Engineer: The target is the group II intron maturase-specific domain-containing protein from Novosphingobium decolorationis.

Target sequence: MSIANKSLTRLKERLRAITRRNRGISLAAMIAQTNAFTTGWVTYYRHARAQTVLREIDSWLRRKLRCVRLKQCKRTMTIATFLRENGVPEWQAWIFALSGKGWWRLSGSPQAAHGMPNAWFDQAGLSSLALQHAALNRTGNRRDTQYVRPVV

Starting minibinder: DEMFKGMMKVVKKMQEGVSEKEAIKMVKDFYEKNNYEYDKKDFKIAAKKILKGALEQLEEEEKKQ

A model of the two together, with the target as the first chain:
């Protein structure tokens, strides 16, 4: 059993709304809102075969959040300093920050991924949809005695 | 990556005696020739950081030979 395309589209629409760049909230608050939504969503669809598509959504979500974090820096100097502090070689961080590309294009570059790798998101507390789904299915699909509802 | 290759060419010119001021102009010409957009406000600072870092990396690699 797989997840319907309409459900995946709605998931991404909700995640886009949560991760909009002009909300004026901290990245931590945005991650908390994301986690609250994705936990309920994954629990609701826990019986669906979804690992590949959920890994793709996880990657896309991390890129969205990288985009938010880079926009919060705003300026070339702030972007370069942020990436250098996160382990990107300084001159590569400056090439990246100087490029003047749009935020989405910047968020997909190797320097952004290097400065904000999966481990960086783990430390920031972002929950993976794929890992949550896998954890729920490790019980061998035994039915829990407790009722679990999706978060709205 | 063509952007990083272009910067290393400028750094090689600096080792050959081209001044920092001329090298910064070469970086600007490279960005404009290739239609790379850049932040004019921070360009000179950014170009200095790029050239200094790339030169240091090149010289460090040469010491290991």
């Amino acid at each position: 059993m797989s997840i319907a395309n309409k459900s995946l589209t709605r998931l991404k629409e909700r995640l886009r709304a949560i991760t909009r760049r002009n909300r004026g909230i901290s990245l931590a608050a945005m991650i908390a809102q994301t986690n609250a939504f994705t936990t309920g969503w994954v629990t609701y669809y826990r019986h669906a075969r979804a690992q590949t598509v959920l890994r793709e959504i996880d990657s896309w979500l991390r890129r969205k959040l990288r985009c938010v974090r880079l926009k919060q820096c705003k300026r070339t100097m702030t972007i370069a300093t942020f990436l250098r502090e996160n382990g990107v070689p300084e001159w590569q961080a400056w090439i990246f920050a100087l490029s003047g590309k749009g935020w989405w294009r910047l968020s997909g570059s190797p320097q952004a991924a290097h400065g904000m790798p999966n481990a960086w998101f783990d430390q920031a507390g972002l929950s993976s949809l794929a890992l949550q789904h896998a954890a729920l299915n490790r019980t061998g699909n035994r039915r829990d005695t407790q009722y679990v509802r999706p978060v709205v | 990556d063509e952007m990083f290759k272009g910067m290393m060419k400028v750094v090689k010119k600096m080792q050959e005696g081209v001044s920092e001021k001329e090298a910064i102009k070469m970086v600007k010409d490279f960005y404009e020739k290739n239609n790379y957009e850049y932040d004019k406000k921070d360009f000179k600072i950014a170009a200095k950081k790029i050239l200094k870092g790339a030169l240091e990396q090149l010289e460090e690699e040469e010491k290991k030979q």

Analyst: All structures and binding effects here are computed predictions, not measurements.

Engineer: The first trial is E32K, at the binder's Glu32, which has no lasting target contact. Would binding be poorer?

Analyst: No, it is predicted to be about as good. Lys32 also stays clear of the target, which probably explains why charge matters little here. The baseline stays.

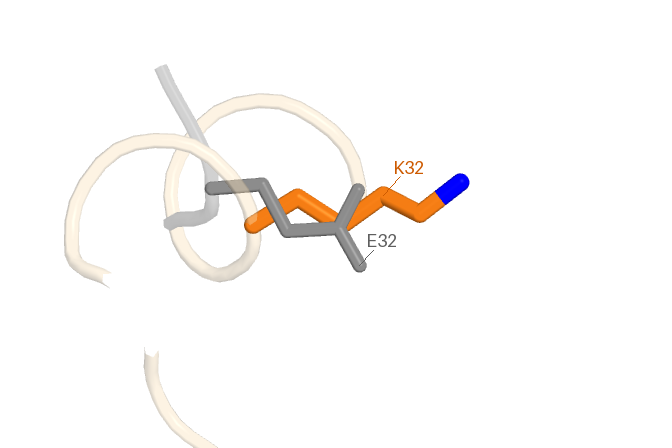
E32K, with no target residue near enough to draw; close-ups show old side chains gray, new ones orange and target residues blue. Only one of the repeated predictions is pictured each time, with dashes for its possible hydrogen bonds; the text goes by what most predictions agree on, which may be fewer bonds.

Engineer: Ile45, in the binder's third helix, rests against target Met77. What would you anticipate from I45F?

Analyst: A predicted improvement, making this the baseline. Phe45 reaches both Met77 and target Trp94, and binder Tyr31 gains a hydrogen bond to target Leu98's backbone. The ring probably covers this hydrophobic patch more fully.

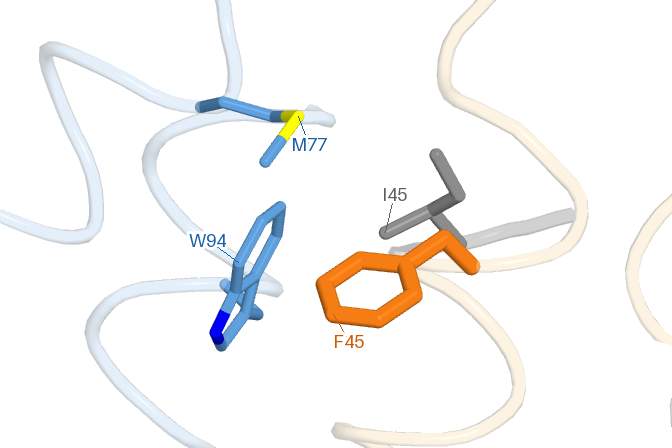
I45F beside target Met77 and Trp94.

Engineer: Nearby, binder Asp42 lies against target Thr76. How do you rate D42F?

Analyst: Harmful, the predictions say, so we drop it. Phe42 meets target Met77 instead, and the Tyr31 hydrogen bond disappears. The ring may fit awkwardly in these surroundings.

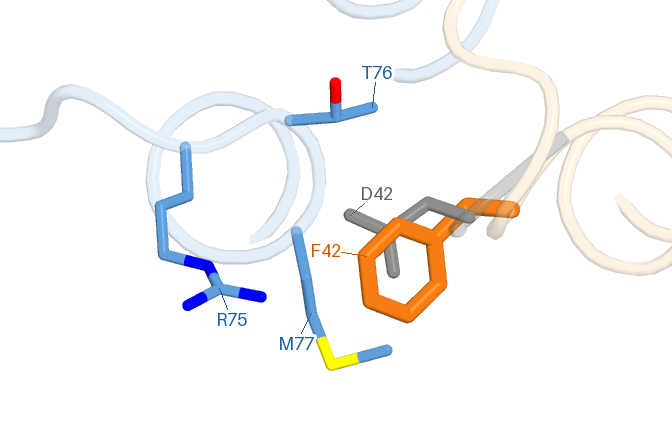
D42F beside target Arg75, Thr76 and Met77.

Engineer: Suppose we use D1R+D42F, also replacing the binder's Asp1, which forms a salt bridge with target Lys101. Is binding poorer?

Analyst: Yes, in the model, and the baseline holds. Arg1 gives up the bridge, Phe42 again meets Met77, and the binder's Met3, Met7 and Tyr31 lose contacts. D42F is already unfavorable alone, so Arg1's share is unclear.

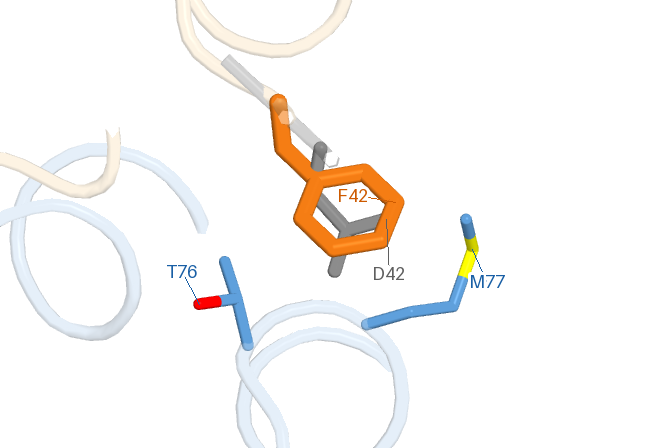
D42F beside target Thr76 and Met77.

Engineer: Binder Lys49 pairs with target Glu90 and lies along Trp94. What do you expect from K49E?

Analyst: A large predicted decline, so Lys49 stays. No reliable bound arrangement emerges. The likely cause is that a salt bridge gives way to repulsion between two acids.

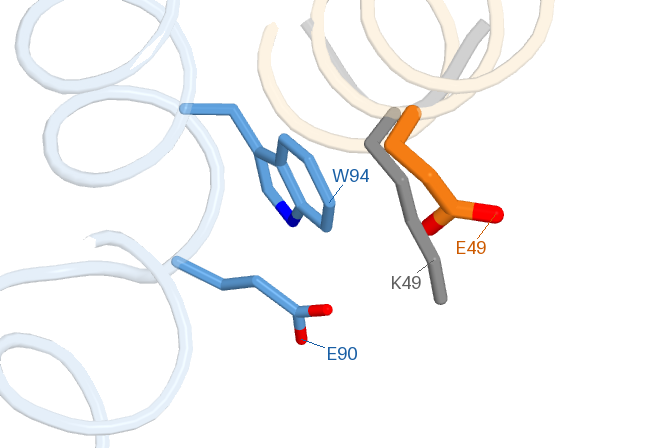
K49E with target Glu90 and Trp94.

Engineer: How would you rate I50V, where the binder's Ile50 sits against target Trp94 and Ile95?

Analyst: Harmful by prediction, and we keep isoleucine. Val50 touches the same residues but, being one carbon smaller, probably fills the space less snugly.

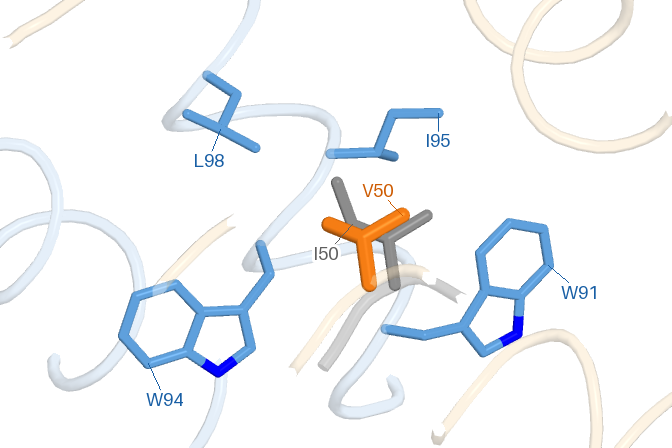
I50V among target Trp91, Trp94, Ile95 and Leu98.

Engineer: Binder Lys41 sits near target Arg75, another positive charge. Would K41Q weaken binding?

Analyst: No, computed binding stays about level, as does the baseline. Gln41 hydrogen-bonds to Arg75, but exposed polar contacts compete with water and often add little.

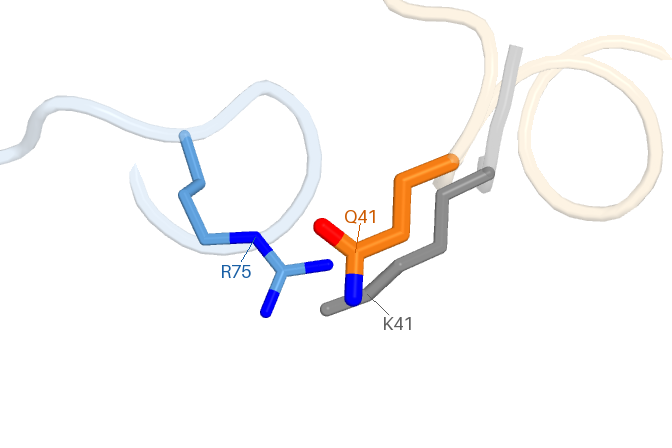
K41Q beside target Arg75.

Engineer: And what would you anticipate from K41F, at that same lysine facing Arg75?

Analyst: A decline in predicted binding, so we leave it out. Phe41 finds no stable partner. Since lysine and glutamine do similarly, this position seems to prefer polar side chains.

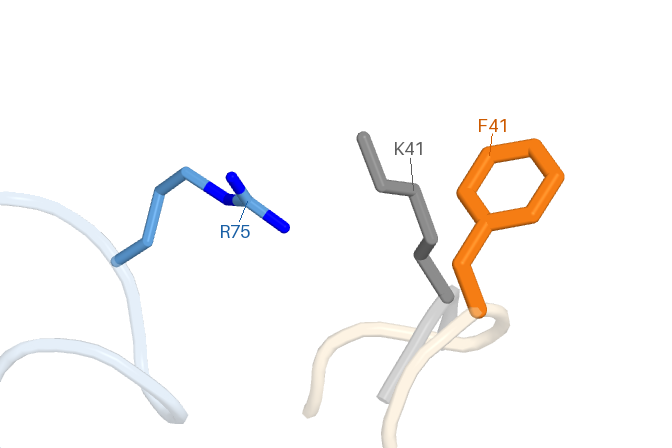
K41F near target Arg75.

Engineer: Binder Ala54 nestles against target Trp91. What is your rating for A54T?

Analyst: Most likely harmful, so alanine remains. Thr54 only grazes Trp91, and binder Phe4 loses target Gln92, Ile95 and Gln111. The branched side chain may disturb how the first helix sits.

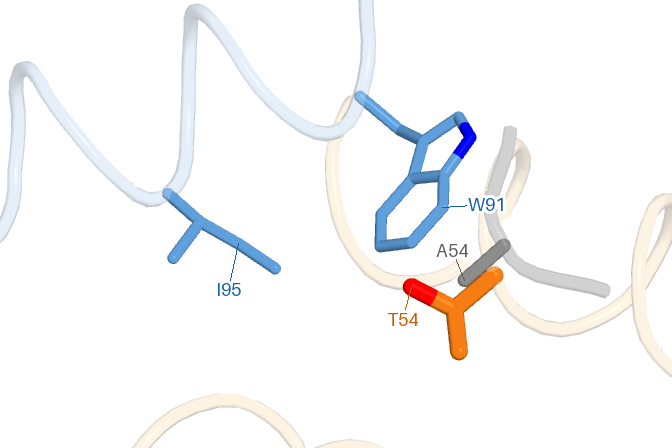
A54T near target Trp91 and Ile95.

Engineer: Suppose the binder carries E37D+F43L. Its loop residue Glu37 skims target Leu98, Ser99 and Gly100, while Phe43 touches Leu98. Is it a poorer binder?

Analyst: No, a better one by prediction, and the new baseline. Asp37 makes no lasting contact, Leu43 still touches Leu98, and the Tyr31 hydrogen bond goes. These contacts don't explain the gain, and neither swap can be singled out.

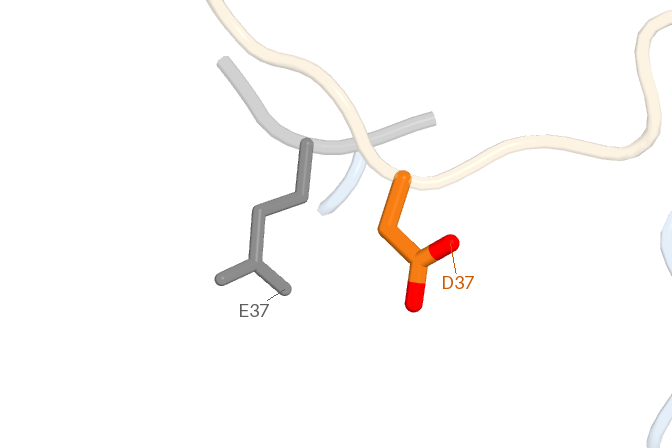
E37D, with no target residue close enough to show.

Engineer: Back at binder Ala54, against target Trp91, what do you expect from A54M?

Analyst: A modelled decline, and we discard it. Met54 touches Trp91, but Phe4 loses the same partners as with threonine. Both larger residues cost binding, suggesting little spare room.

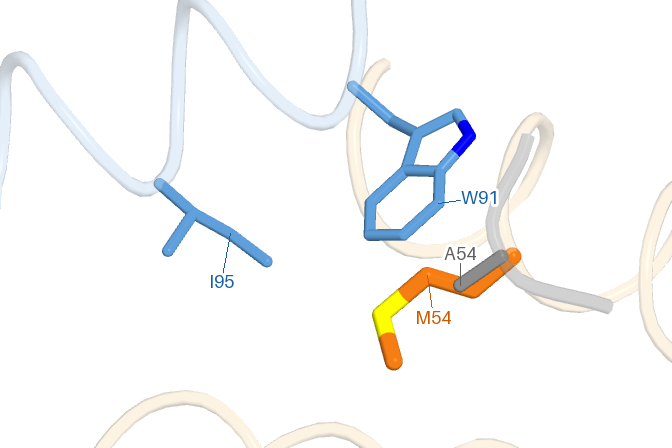
A54M near target Trp91 and Ile95.

Engineer: How does F45L+I50L rate? Binder Phe45 now leans on target Trp94, and Ile50 on Trp94 and Ile95.

Analyst: It is predicted to be harmful, so the baseline stands. Leu45 touches target Met77 and Trp94, and Leu50 adds Trp91, but binder Gln57 loses its hydrogen bond to Trp91. Shape may matter more than extra neighbors, though either swap could be responsible.

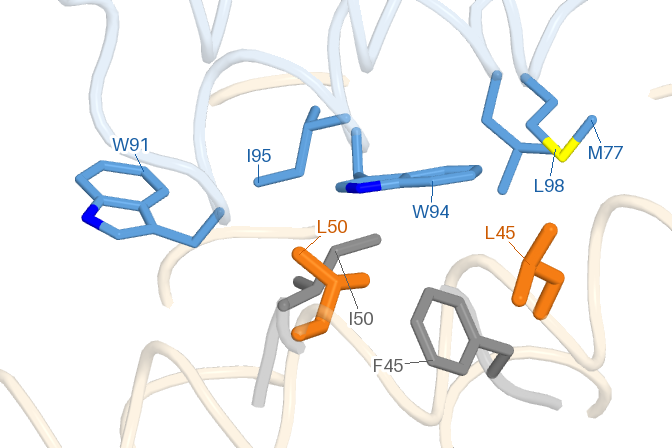
F45L+I50L among target Met77, Trp91, Trp94, Ile95 and Leu98.

Engineer: Binder Asp42 now brushes target Thr76, Met77 and Trp94, and Ala46 contacts Trp94. Would D42F+A46G make binding poorer?

Analyst: No, it is modelled as better and becomes the baseline. Phe42 settles against all three, Gly46 only skims Trp94 and Leu98, and binder Asp39 hydrogen-bonds to Thr76. Removing a methyl one helical turn away may make room for the ring. However, A46G is untested alone, and the baseline has also gained E37D+F43L since the earlier D42F trials.

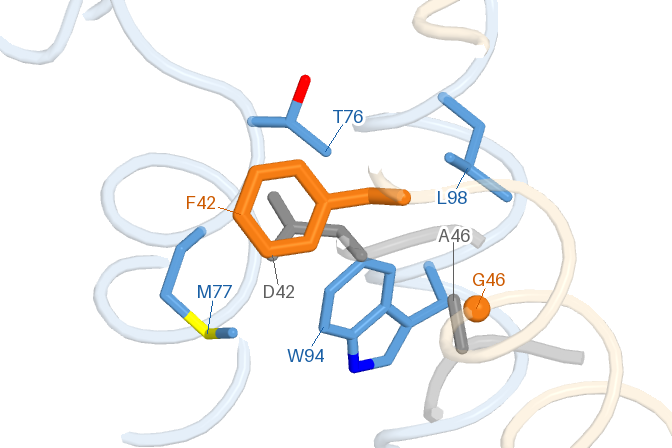
D42F+A46G beside target Thr76, Met77, Trp94 and Leu98.

Engineer: Binder Gly53 lightly touches target Trp91. What would you anticipate from G53V?

Analyst: A steep predicted decline, so glycine stays. Val53 presses against Trp91, while binder Ala54 loses it. The added bulk probably holds the helix away from the tryptophan.

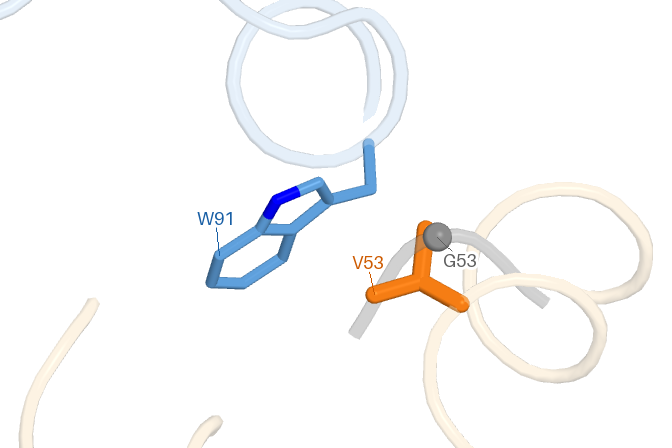
G53V beside target Trp91.

Engineer: How do you rate Y36Q? The binder's Tyr36 is a loop residue without a regular target partner.

Analyst: Beneficial, most likely, and we carry it forward. Gln36 has no partner either, but its neighbors engage target Lys101, Asn35 by a hydrogen bond and Asp37 by a salt bridge. Binder Asp39 also reaches target Leu98. The benefit may come indirectly, through the loop's shape.

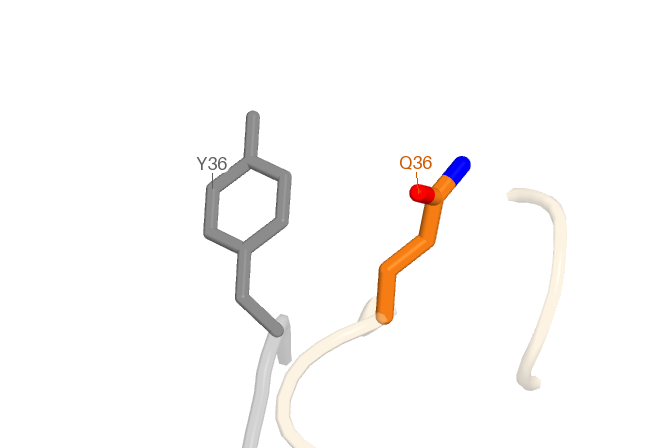
Y36Q, with no target residue within drawing range.

Engineer: Binder Phe42 covers target Thr76, Met77 and Trp94. Would F42L leave binding poorer?

Analyst: No, about as good in the model, and we retain phenylalanine. Leu42 keeps Thr76 and Met77 but misses Trp94, and the loop's polar bonds to Lys101 go. A ring seems optional here.

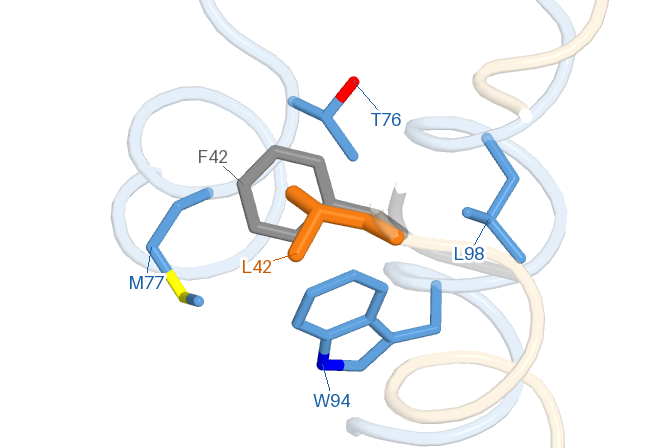
F42L among target Thr76, Met77, Trp94 and Leu98.

Engineer: In the binder's first helix, Phe4 contacts target Trp91, Gln92, Ile95 and Gln111. What do you expect from F4I?

Analyst: Essentially no predicted change, so the baseline holds. Ile4 keeps only Trp91 and Gln92, which may be enough. The loop's bonds to Lys101 vanish again without evident cost, so they may not explain the Y36Q gain.

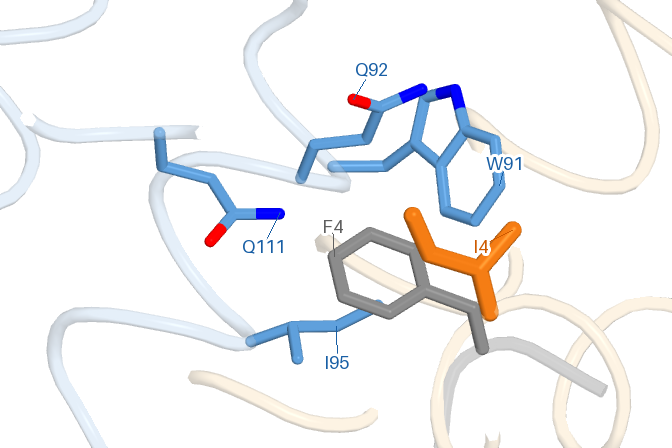
F4I beside target Trp91, Gln92, Ile95 and Gln111.

Engineer: What is your rating for F45I+G46A? Binder Phe45 spans target Met77 and Trp94, and Gly46 grazes Trp94 and Leu98.

Analyst: Harmful, as computed, and we set it aside. Ala46 sits against Trp94 and Leu98, but Ile45 reaches only Trp94. Losing the ring or crowding Phe42 could each contribute.

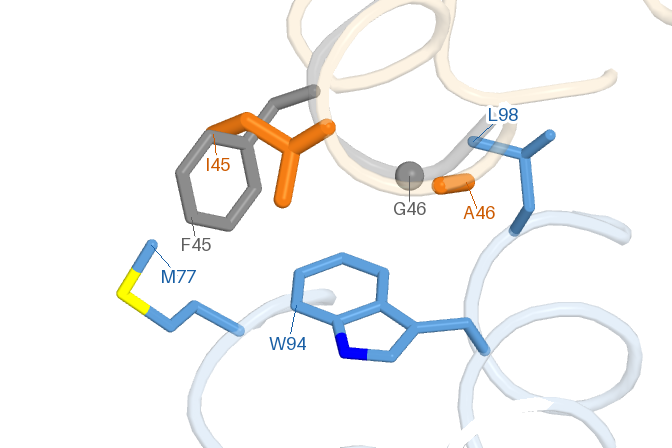
F45I+G46A near target Met77, Trp94 and Leu98.

Engineer: Suppose we make Y38Q+F45S. Binder Tyr38 brushes target Leu98, Ser99 and Gly100, while Phe45 covers Met77 and Trp94. Is binding poorer?

Analyst: Yes, far poorer by prediction, so the baseline is unchanged. Neither new residue holds a target contact, and binder Met8 loses target Trp91. Uncovering the hydrophobic patch is a plausible cause, though Y38Q may share the blame.

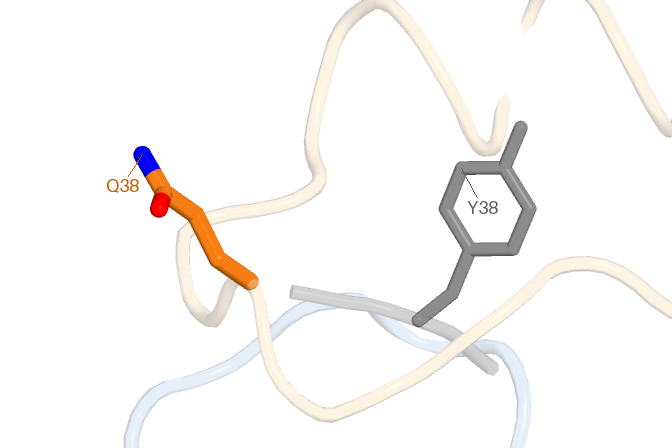
Y38Q, with the old binder overlaid on the new pose and no target residue near enough to draw.

Engineer: Which design comes out best overall?

Analyst: The one carrying Y36Q+E37D+D42F+F43L+I45F+A46G. It is predicted to bind far better than the start, with a confidently modelled interface.

Final sequence: DEMFKGMMKVVKKMQEGVSEKEAIKMVKDFYEKNNQDYDKKFLKFGAKKILKGALEQLEEEEKKQ

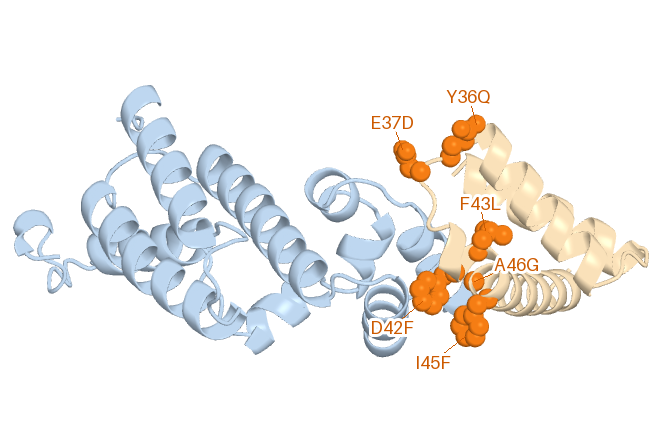
The final complex, with the target pale blue, the binder pale orange and changed side chains as orange spheres.

Engineer: What does this target want from a binder?

Analyst: The predictions favor hydrophobic cover for the target's Trp91, Trp94, Ile95 and Leu98, and for nearby Met77. On the binder, that means phenylalanine at 45, isoleucine at 50, and phenylalanine or leucine at 42, in the setting that includes Gly46. Phenylalanine or isoleucine serves at 4, alongside Met3, Met7 and Met8.

Around that core, they favor Lys49 opposite target Glu90, a polar residue at binder position 41, and glutamine over tyrosine at 36. Binder Asp39 and Gln57 supply hydrogen bonds to target Thr76 and Trp91, though neither is tested by a swap. Above all, the predictions argue against an acid at 49 and against enlarging the binder's Gly53 or Ala54, where target Trp91 appears to need a close approach.